# Side-chain choices in a minibinder against Rpo11

The target is Rpo11 from Nanoarchaeota, a subunit of DNA-directed RNA polymerase. Its binding site is a largely hydrophobic helical surface, bordered by charged side chains, strands and loops.

Target sequence: MKINKESETEMEIIFENDKATISMLLKEELDKDPNVIIAAWKENHPLIKDIYLYIKTDGKRKPREVLIDAIKRALDRLNSFEKEYNKIINEIK

Starting minibinder, with 63 residues and three helices: SLTKEEIFEIEKKKLRKKFPVLFEALEAEGVTDWSDEPKGKSTVSLFVDKLKNLISFLGVKIN

In silico complex, binder last:
């Protein structure tokens, strides 16, 4: 992965040879942040398996800061999901 | 009385309602048999590992 752009208000990260799956999780969390104006991911070329994650903030917080917070929230949601999934599997067994 | 399969489908619907985006992402990774605990757990671990690698790349250490 590499940072294609980073300024006080914009950040673009390229996930090389990857799926959009964590970008989907990150967009969900970024959309909850009031300082995030744009959170979007795209696949620039169907034959190149790169995912571009773009973030634009309102200038009150840097894109790197809001992304770190979004990652932490996504990790918390994954932990919560795993706990609930394990409960279901154990109850059915 | 409901079968184990019917109970599981009810609980799966409740879980999808709580985590719609995560459920979609897991299915995109090929989690189709949700009773297959090893596949579900390994895919969740993959997402956790990817997120931990990203936050480390951004220069933040995780406890």
């Amino acid at each position: 992965m590499k940072i294609n752009k980073e300024s006080e208000t914009e950040m673009e990260i390229i996930f090389e040879n990857d799926k959009a799956t964590i970008s989907m999780l990150l967009k969900e969390e970024l959309d909850k942040d009031p300082n995030v104006i744009i959170a979007a991911w795209k696949e620039n070329h169907p034959l190149i398996k790169d995912i571009y994650l773009y973030i634009k903030t309102d200038g009150k917080r840097k894109p790197r800061e809001v992304l770190i917070d979004a990652i932490k929230r996504a990790l918390d949601r994954l932990n919560s999901f795993e706990k609930e999934y394990n409960k279901i599997i154990n109850e059915i067994k | 009385s409901l079968t184990k399969e019917e109970i599981f489908e009810i609980e799966k619907k409740k879980l999808r309602k709580k985590f719609p985006v995560l459920f979609e992402a897991l299915e995109a990774e090929g989690v189709t048999d949700w009773s297959d605990e090893p596949k579900g757990k390994s895919t969740v671990s993959l997402f956790v590992d990817k997120l931990k690698n990203l936050i480390s790349f951004l220069g933040v250490k995780i406890n």

Nothing here is measured in a lab: structures and outcomes alike are computed predictions. Each variant is built on the running best, initially the starting design, and compared with it. All substitutions are in the binder.

## Val21Tyr

Problem: Val21, in helix 2, rests against target Met24, Leu25 and Glu28. How does tyrosine fare here?

Solution: The variant is predicted to bind worse and is dropped. Tyr21 keeps only the Glu28 contact, and binder Lys18 and Phe19 lose touch with target Arg77. The ring may be too bulky for this spot.

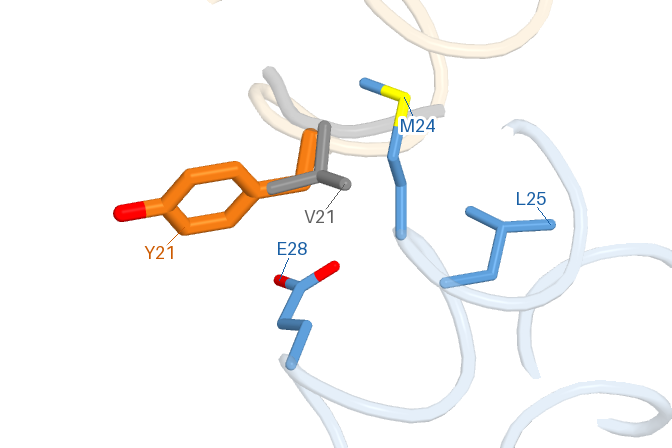
Val21Tyr, with the old side chain gray, the new one orange, and target Met24, Leu25 and Glu28 blue. Throughout, dashed lines are the polar contacts of just the one model drawn; the description keeps to bonds found in a majority of the models.

## Ile55Ala

Problem: Ile55, in helix 3, contacts target Ile68, Ile71 and Lys72. What follows from trimming it to alanine?

Solution: Predicted binding is improved, and this becomes the running best. Ala55 touches only Ile71, which binder Leu51 no longer reaches, while binder Ile62 meets target Leu75. The smaller side chain may let the binder's tail settle more comfortably.

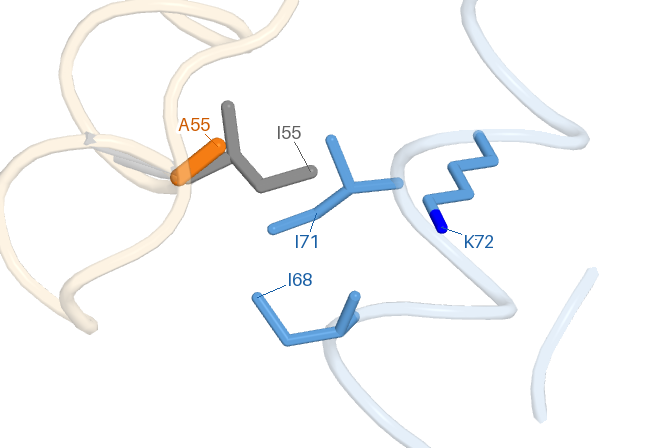
Ile55Ala with target Ile68, Ile71 and Lys72.

## Leu22Thr/Lys41Leu

Problem: Leu22, in helix 2, lies against target Leu25, Leu78 and Phe81. Lys41, in helix 3, grazes target Glu82 and Asn86. What do threonine and leucine do in their places?

Solution: The pair comes out ahead in the prediction and is carried forward. Thr22 retains only Phe81, while Leu41 lies along target Glu82, Tyr85 and Asn86. Binder Glu29 loses its salt bridge to target Lys19. Leucine's added packing may outweigh the losses, but neither substitution is tested alone.

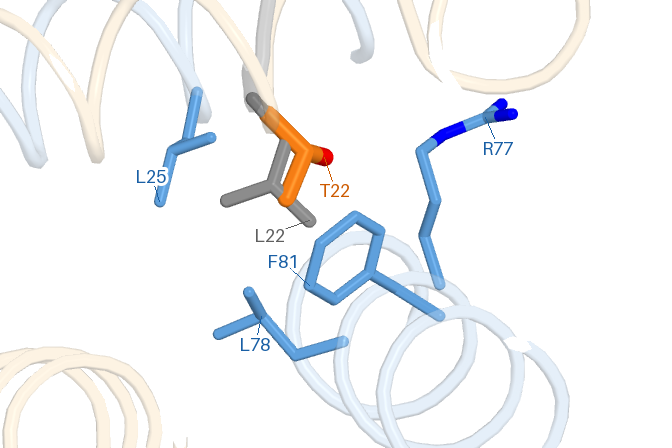
Leu22Thr with target Leu25, Arg77, Leu78 and Phe81.

## Glu11Asp/Phe57Gln

Problem: Glu11, in helix 1, touches target Ile88, and Phe57, in helix 3, covers target Met1, Lys2 and Ile3. What is the effect of a shorter acid and a polar amide?

Solution: Predicted binding is essentially unchanged, and neither is kept. Asp11 still touches Ile88 but sits near the like-charged target Glu91. Gln57 reaches only Met1, suggesting that full coverage of the target's N-terminus is dispensable.

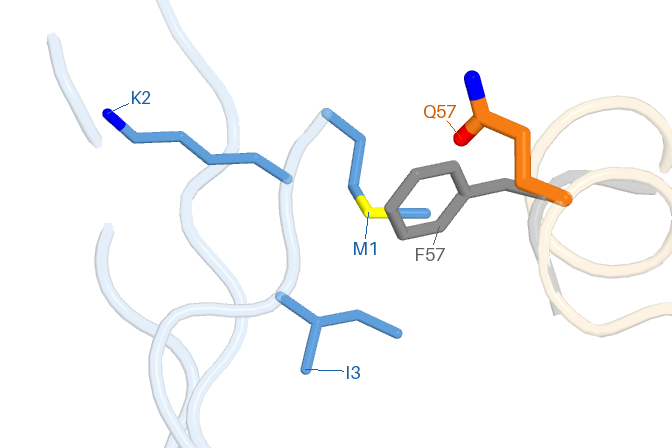
Phe57Gln with target Met1, Lys2 and Ile3.

## Thr22Ile/Glu37Pro

Problem: Thr22 touches target Phe81. Glu37, early in helix 3, contacts target Ile89 and forms a salt bridge with Lys93. How do isoleucine and proline compare?

Solution: The prediction is about level, so the running best stands. Ile22 adds target Leu25, Arg77 and Leu78, while Pro37 meets target Tyr85 and Ile89 without the salt bridge. The effects may cancel, or both may be small.

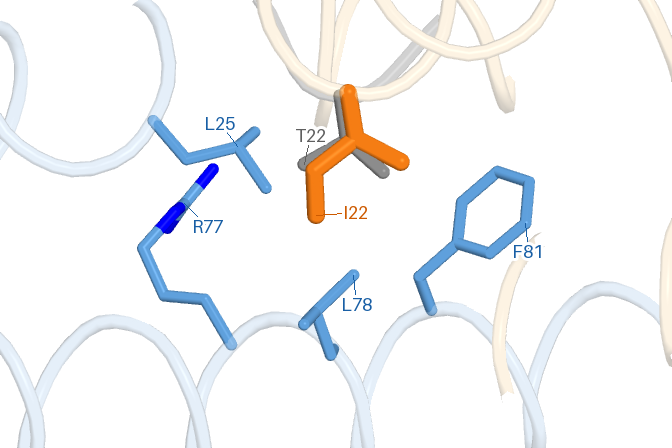
Thr22Ile with target Leu25, Arg77, Leu78 and Phe81.

## Leu54Asp

Problem: Leu54, in helix 3, sits among target Met1, Phe15 and Ile71. What happens when it becomes an acid?

Solution: The variant is predicted to bind about as well and is set aside. Asp54 touches only Met1. Giving up hydrophobic packing for a charge is usually costly, and the contacts do not explain this tolerance.

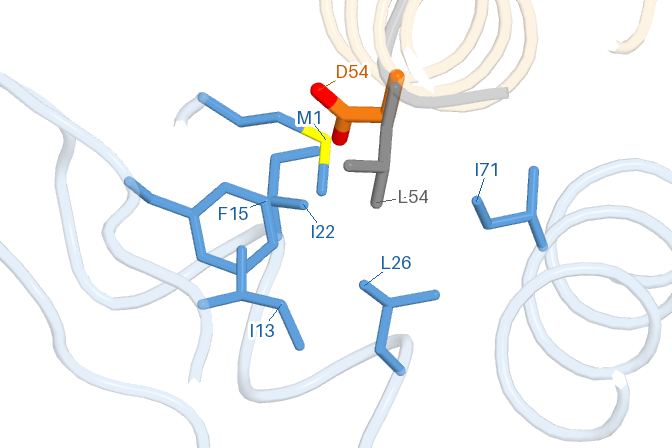
Leu54Asp with target residues including Met1, Phe15 and Ile71.

## Glu37Arg

Problem: Binder Glu37 leans on target Ile89 and pairs with Lys93. Does reversing its charge matter?

Solution: Predicted binding hardly moves, and glutamate stays. Arg37 keeps Ile89 and hydrogen-bonds to target Asn90, but places its positive charge near Lys93. The salt bridge appears to contribute little.

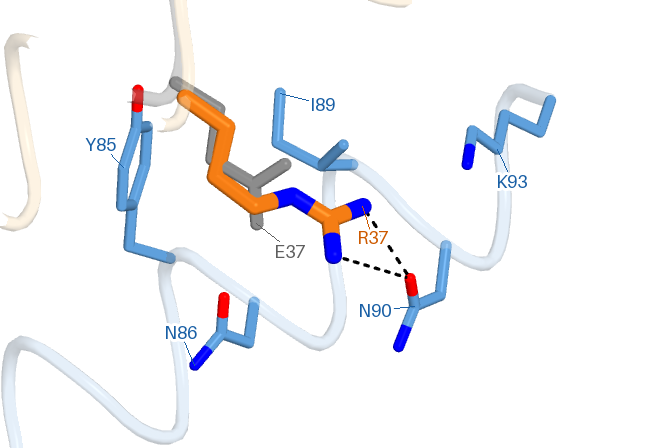
Glu37Arg with target residues including Ile89, Asn90 and Lys93.

## Glu37Lys

Problem: What if lysine replaces the same glutamate beside target Ile89 and Lys93?

Solution: This variant ties in the prediction and is not kept. Lys37 holds the Ile89 contact without any salt bridge, again suggesting that charge matters little here.

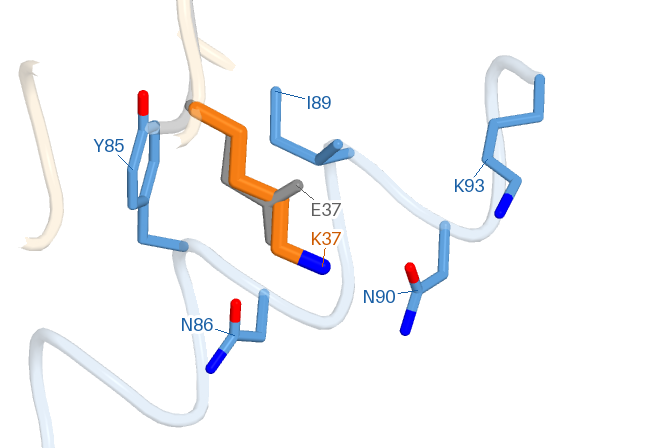
Glu37Lys with target residues including Ile89, Asn90 and Lys93.

## Lys12Ile

Problem: Lys12, in helix 1, has no consistent contact with the target. What does isoleucine do here?

Solution: The variant is a better predicted binder and becomes the running best. Ile12 meets target Tyr85 and Ile88. Nearby, binder Ile7 and Glu11 gain target Ile92, and binder Phe8 gains target Ile89. A broader hydrophobic face probably seats helix 1 better, even though binder Trp34 leaves target Phe81 and binder Glu37 loses its salt bridge.

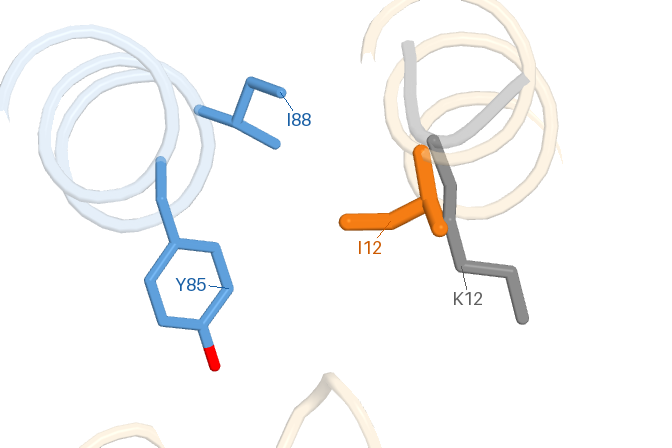
Lys12Ile with target Tyr85 and Ile88.

## Ala28Glu

Problem: Ala28, in helix 2, only brushes target Lys19 and Thr21. How does a longer, acidic side chain fare?

Solution: Predicted binding is about the same, and alanine stays. Glu28 rests against both residues but forms no salt bridge with Lys19. Extra contact at this edge seems to be worth little.

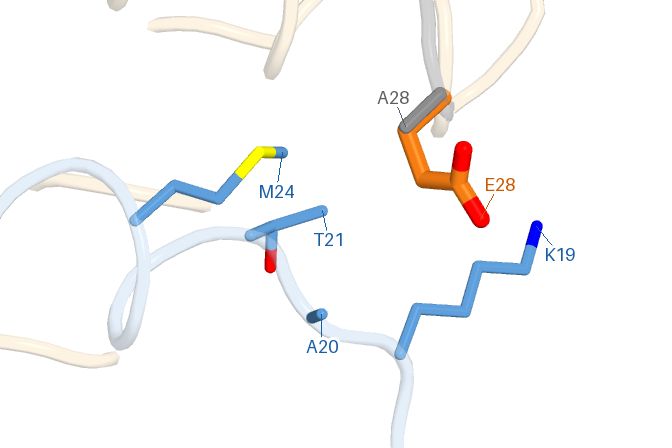
Ala28Glu with target Lys19, Ala20, Thr21 and Met24.

## Val21Ser/Thr22Ile

Problem: Binder Val21 contacts target Met24, Leu25 and Glu28, and its neighbor Thr22 touches target Phe81. What comes of pairing serine with isoleucine?

Solution: The pair comes out level in the prediction and is dropped. Ser21 hydrogen-bonds to Glu28 but loses the other two, while Ile22 adds target Leu25, Arg77 and Leu78. Serine gives up the same partners as tyrosine, hinting that bulk is tyrosine's problem, although Ile22 could be compensating here.

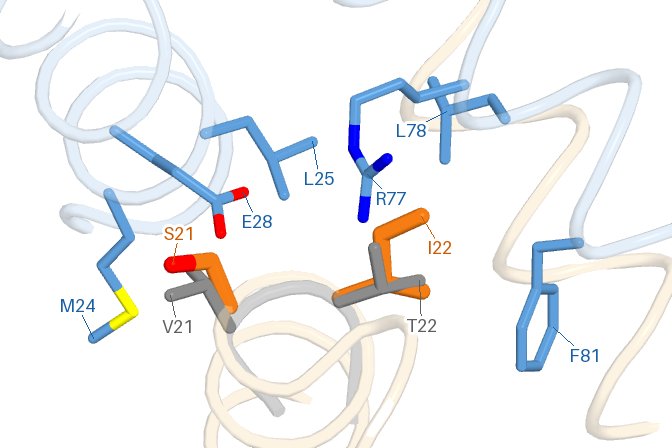
Val21Ser/Thr22Ile with target Met24, Leu25, Glu28, Arg77, Leu78 and Phe81.

## Leu26Phe

Problem: Leu26, in helix 2, sits against target Phe81. What does an aromatic ring change?

Solution: Predicted binding is similar, so leucine remains. Phe26 reaches target Leu78 as well as Phe81, but binder Glu29 loses target Lys19 and Thr21. The ring may simply trade some contacts for others.

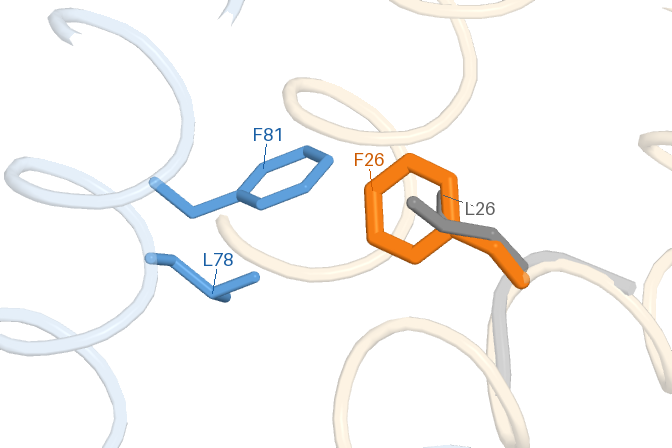
Leu26Phe with target Leu78 and Phe81.

## Phe19Tyr/Glu37Ala

Problem: Phe19, in the loop after helix 1, contacts target Arg77, Ser80, Phe81 and Glu84. Binder Glu37 touches target Ile89. How do tyrosine and alanine perform?

Solution: The prediction shows no clear difference, and neither is carried forward. Tyr19 keeps the ring's contacts and adds a hydrogen bond to Glu84. Ala37 still reaches Ile89, so the preserved packing may account for the tie.

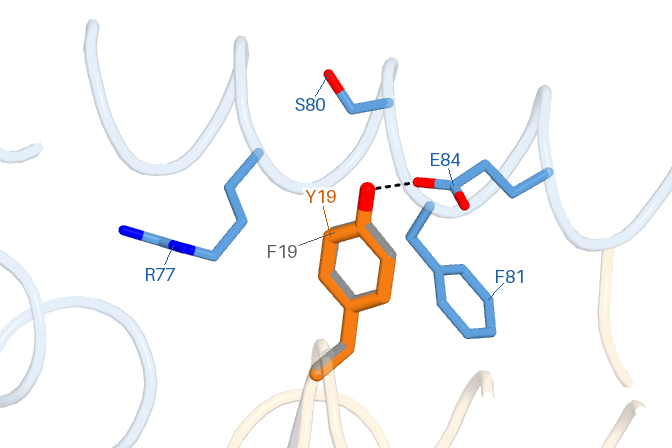
Phe19Tyr with target Arg77, Ser80, Phe81 and Glu84.

## Glu11Asp

Problem: Binder Glu11 now touches target Ile88 and Ile92. What does shortening it do on its own?

Solution: Predicted binding is effectively unchanged, and the running best stands. Asp11 keeps Ile88, loses Ile92 and approaches the negative charge of target Glu91. Glutamate's extra reach appears unimportant.

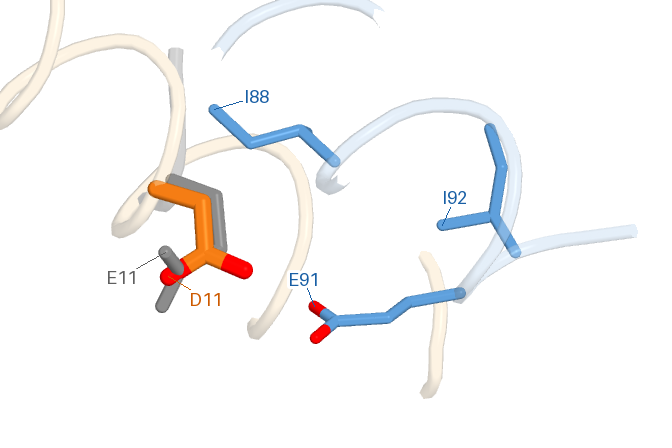
Glu11Asp with target Ile88, Glu91 and Ile92.

## Lys4Pro

Problem: Lys4, near the start of helix 1, makes only glancing contact with target Ile92. What does proline do here?

Solution: The variant is a comparable predicted binder and is not kept. Pro4 likewise just skims Ile92. Proline often fits in a helix's first turn, which may explain the tolerance.

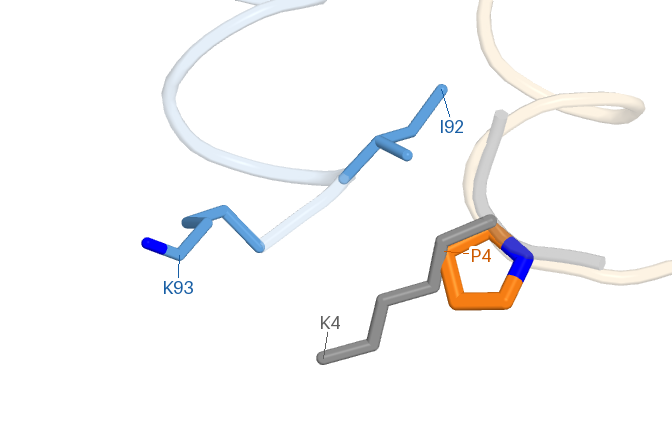
Lys4Pro with target Ile92 and Lys93.

## Phe57Tyr

Problem: Binder Phe57 lies across target Met1, Lys2 and Ile3. Does adding a hydroxyl matter?

Solution: Predicted binding holds steady, and phenylalanine stays. Tyr57 keeps these contacts and hydrogen-bonds to the Ile3 backbone. That bond may merely replace one with water.

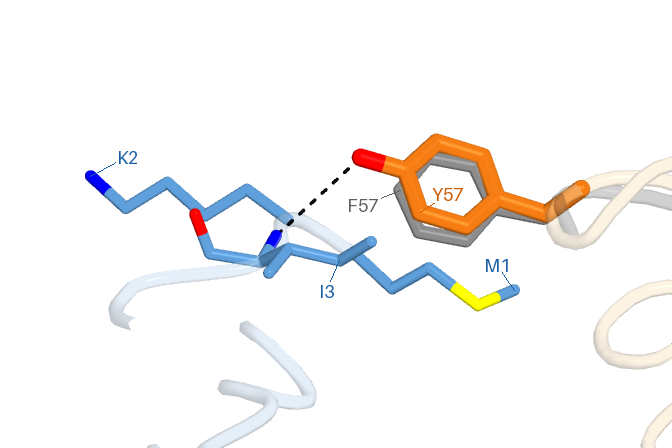
Phe57Tyr with target Met1, Lys2 and Ile3.

## Leu26Ile

Problem: Binder Leu26 contacts target Phe81. How does its isomer isoleucine compare?

Solution: The two are about even in the prediction, so leucine remains. Ile26 keeps Phe81, and binder Trp34 gains packing with target Phe81 and Tyr85. Several hydrophobic shapes seem to serve here.

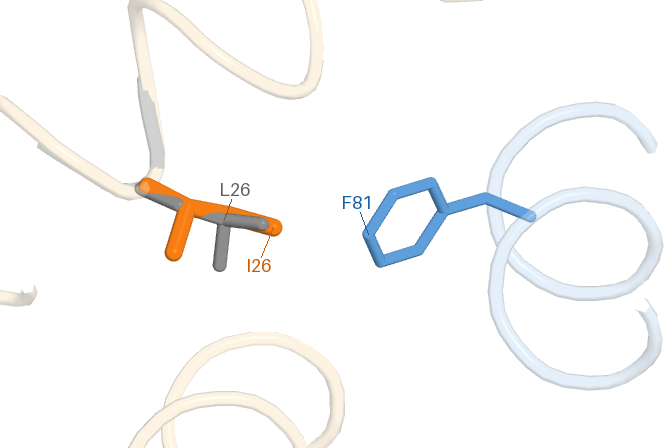
Leu26Ile with target Phe81.

## Glu24Ala/Val60Phe

Problem: Glu24, in helix 2, touches target Met24, and Val60, in the binder's tail, touches target Ile68. What follows from shrinking one and enlarging the other?

Solution: The variant is predicted to bind much as before and is set aside. Ala24 nearly loses Met24, while Phe60 spans target Ile68 and Lys72. The changes may offset each other, or each may be minor.

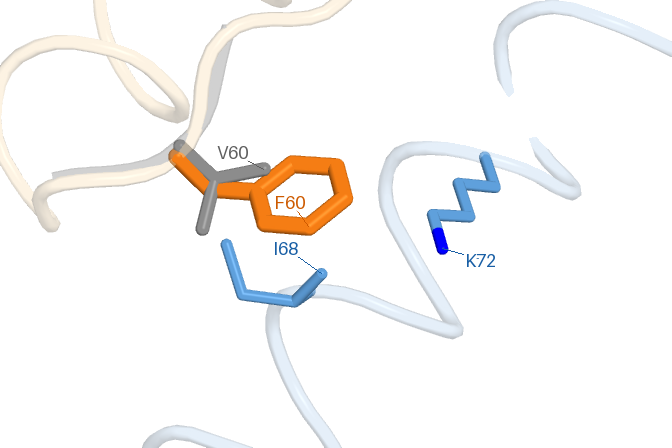
Val60Phe with target Ile68 and Lys72.

## Phe19Tyr

Problem: Binder Phe19 nestles against target Arg77, Ser80, Phe81 and Glu84. What does tyrosine do without an accompanying substitution?

Solution: Predicted binding is about unchanged, and phenylalanine is retained. Tyr19 preserves the packing and hydrogen-bonds to Glu84. The cost of removing water from both polar groups may cancel the benefit.

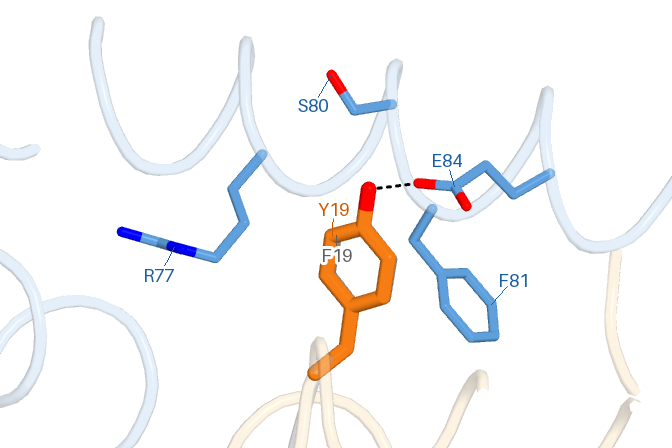
Phe19Tyr beside target Arg77, Ser80, Phe81 and Glu84.

## Lys12Ile/Leu22Thr/Lys41Leu/Ile55Ala

The overall best design carries these four substitutions and is predicted to bind far better than the start, with a confidently modelled interface.

Final sequence: SLTKEEIFEIEIKKLRKKFPVTFEALEAEGVTDWSDEPKGLSTVSLFVDKLKNLASFLGVKIN

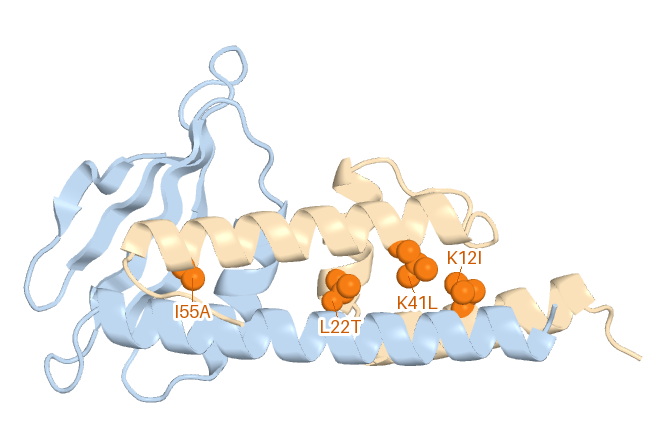
The final complex, with the target pale blue, the binder pale orange and the substituted side chains as orange spheres.

## What this target wants from a binder

The predictions favor a broad hydrophobic face. Binder Leu15, Phe19, Phe23, Leu26 and Val44 surround target Phe81, while binder Phe47, Val48 and Leu51 cover the patch around target Ile22, Leu25, Leu75 and Leu78. At the rim, binder Lys18, Glu29 and Lys50 pair with target Glu84, Lys19 and Asp18, respectively. Most of these positions are never varied, so their importance is inferred from modelled contacts.

The clearest preferences are for hydrophobic isoleucine at binder position 12, facing target Tyr85 and Ile88, and for small alanine at 55, facing target Ile71. Binder Leu41 and Thr22 are favored as a pair.

The predictions argue against bulky tyrosine at binder position 21. They are largely indifferent to charge at 37, to added hydrogen bonds at 19 and 57, and to the hydrophobic shapes tried at 26. Overall, they favor well-placed nonpolar side chains of suitable size over simply adding contacts.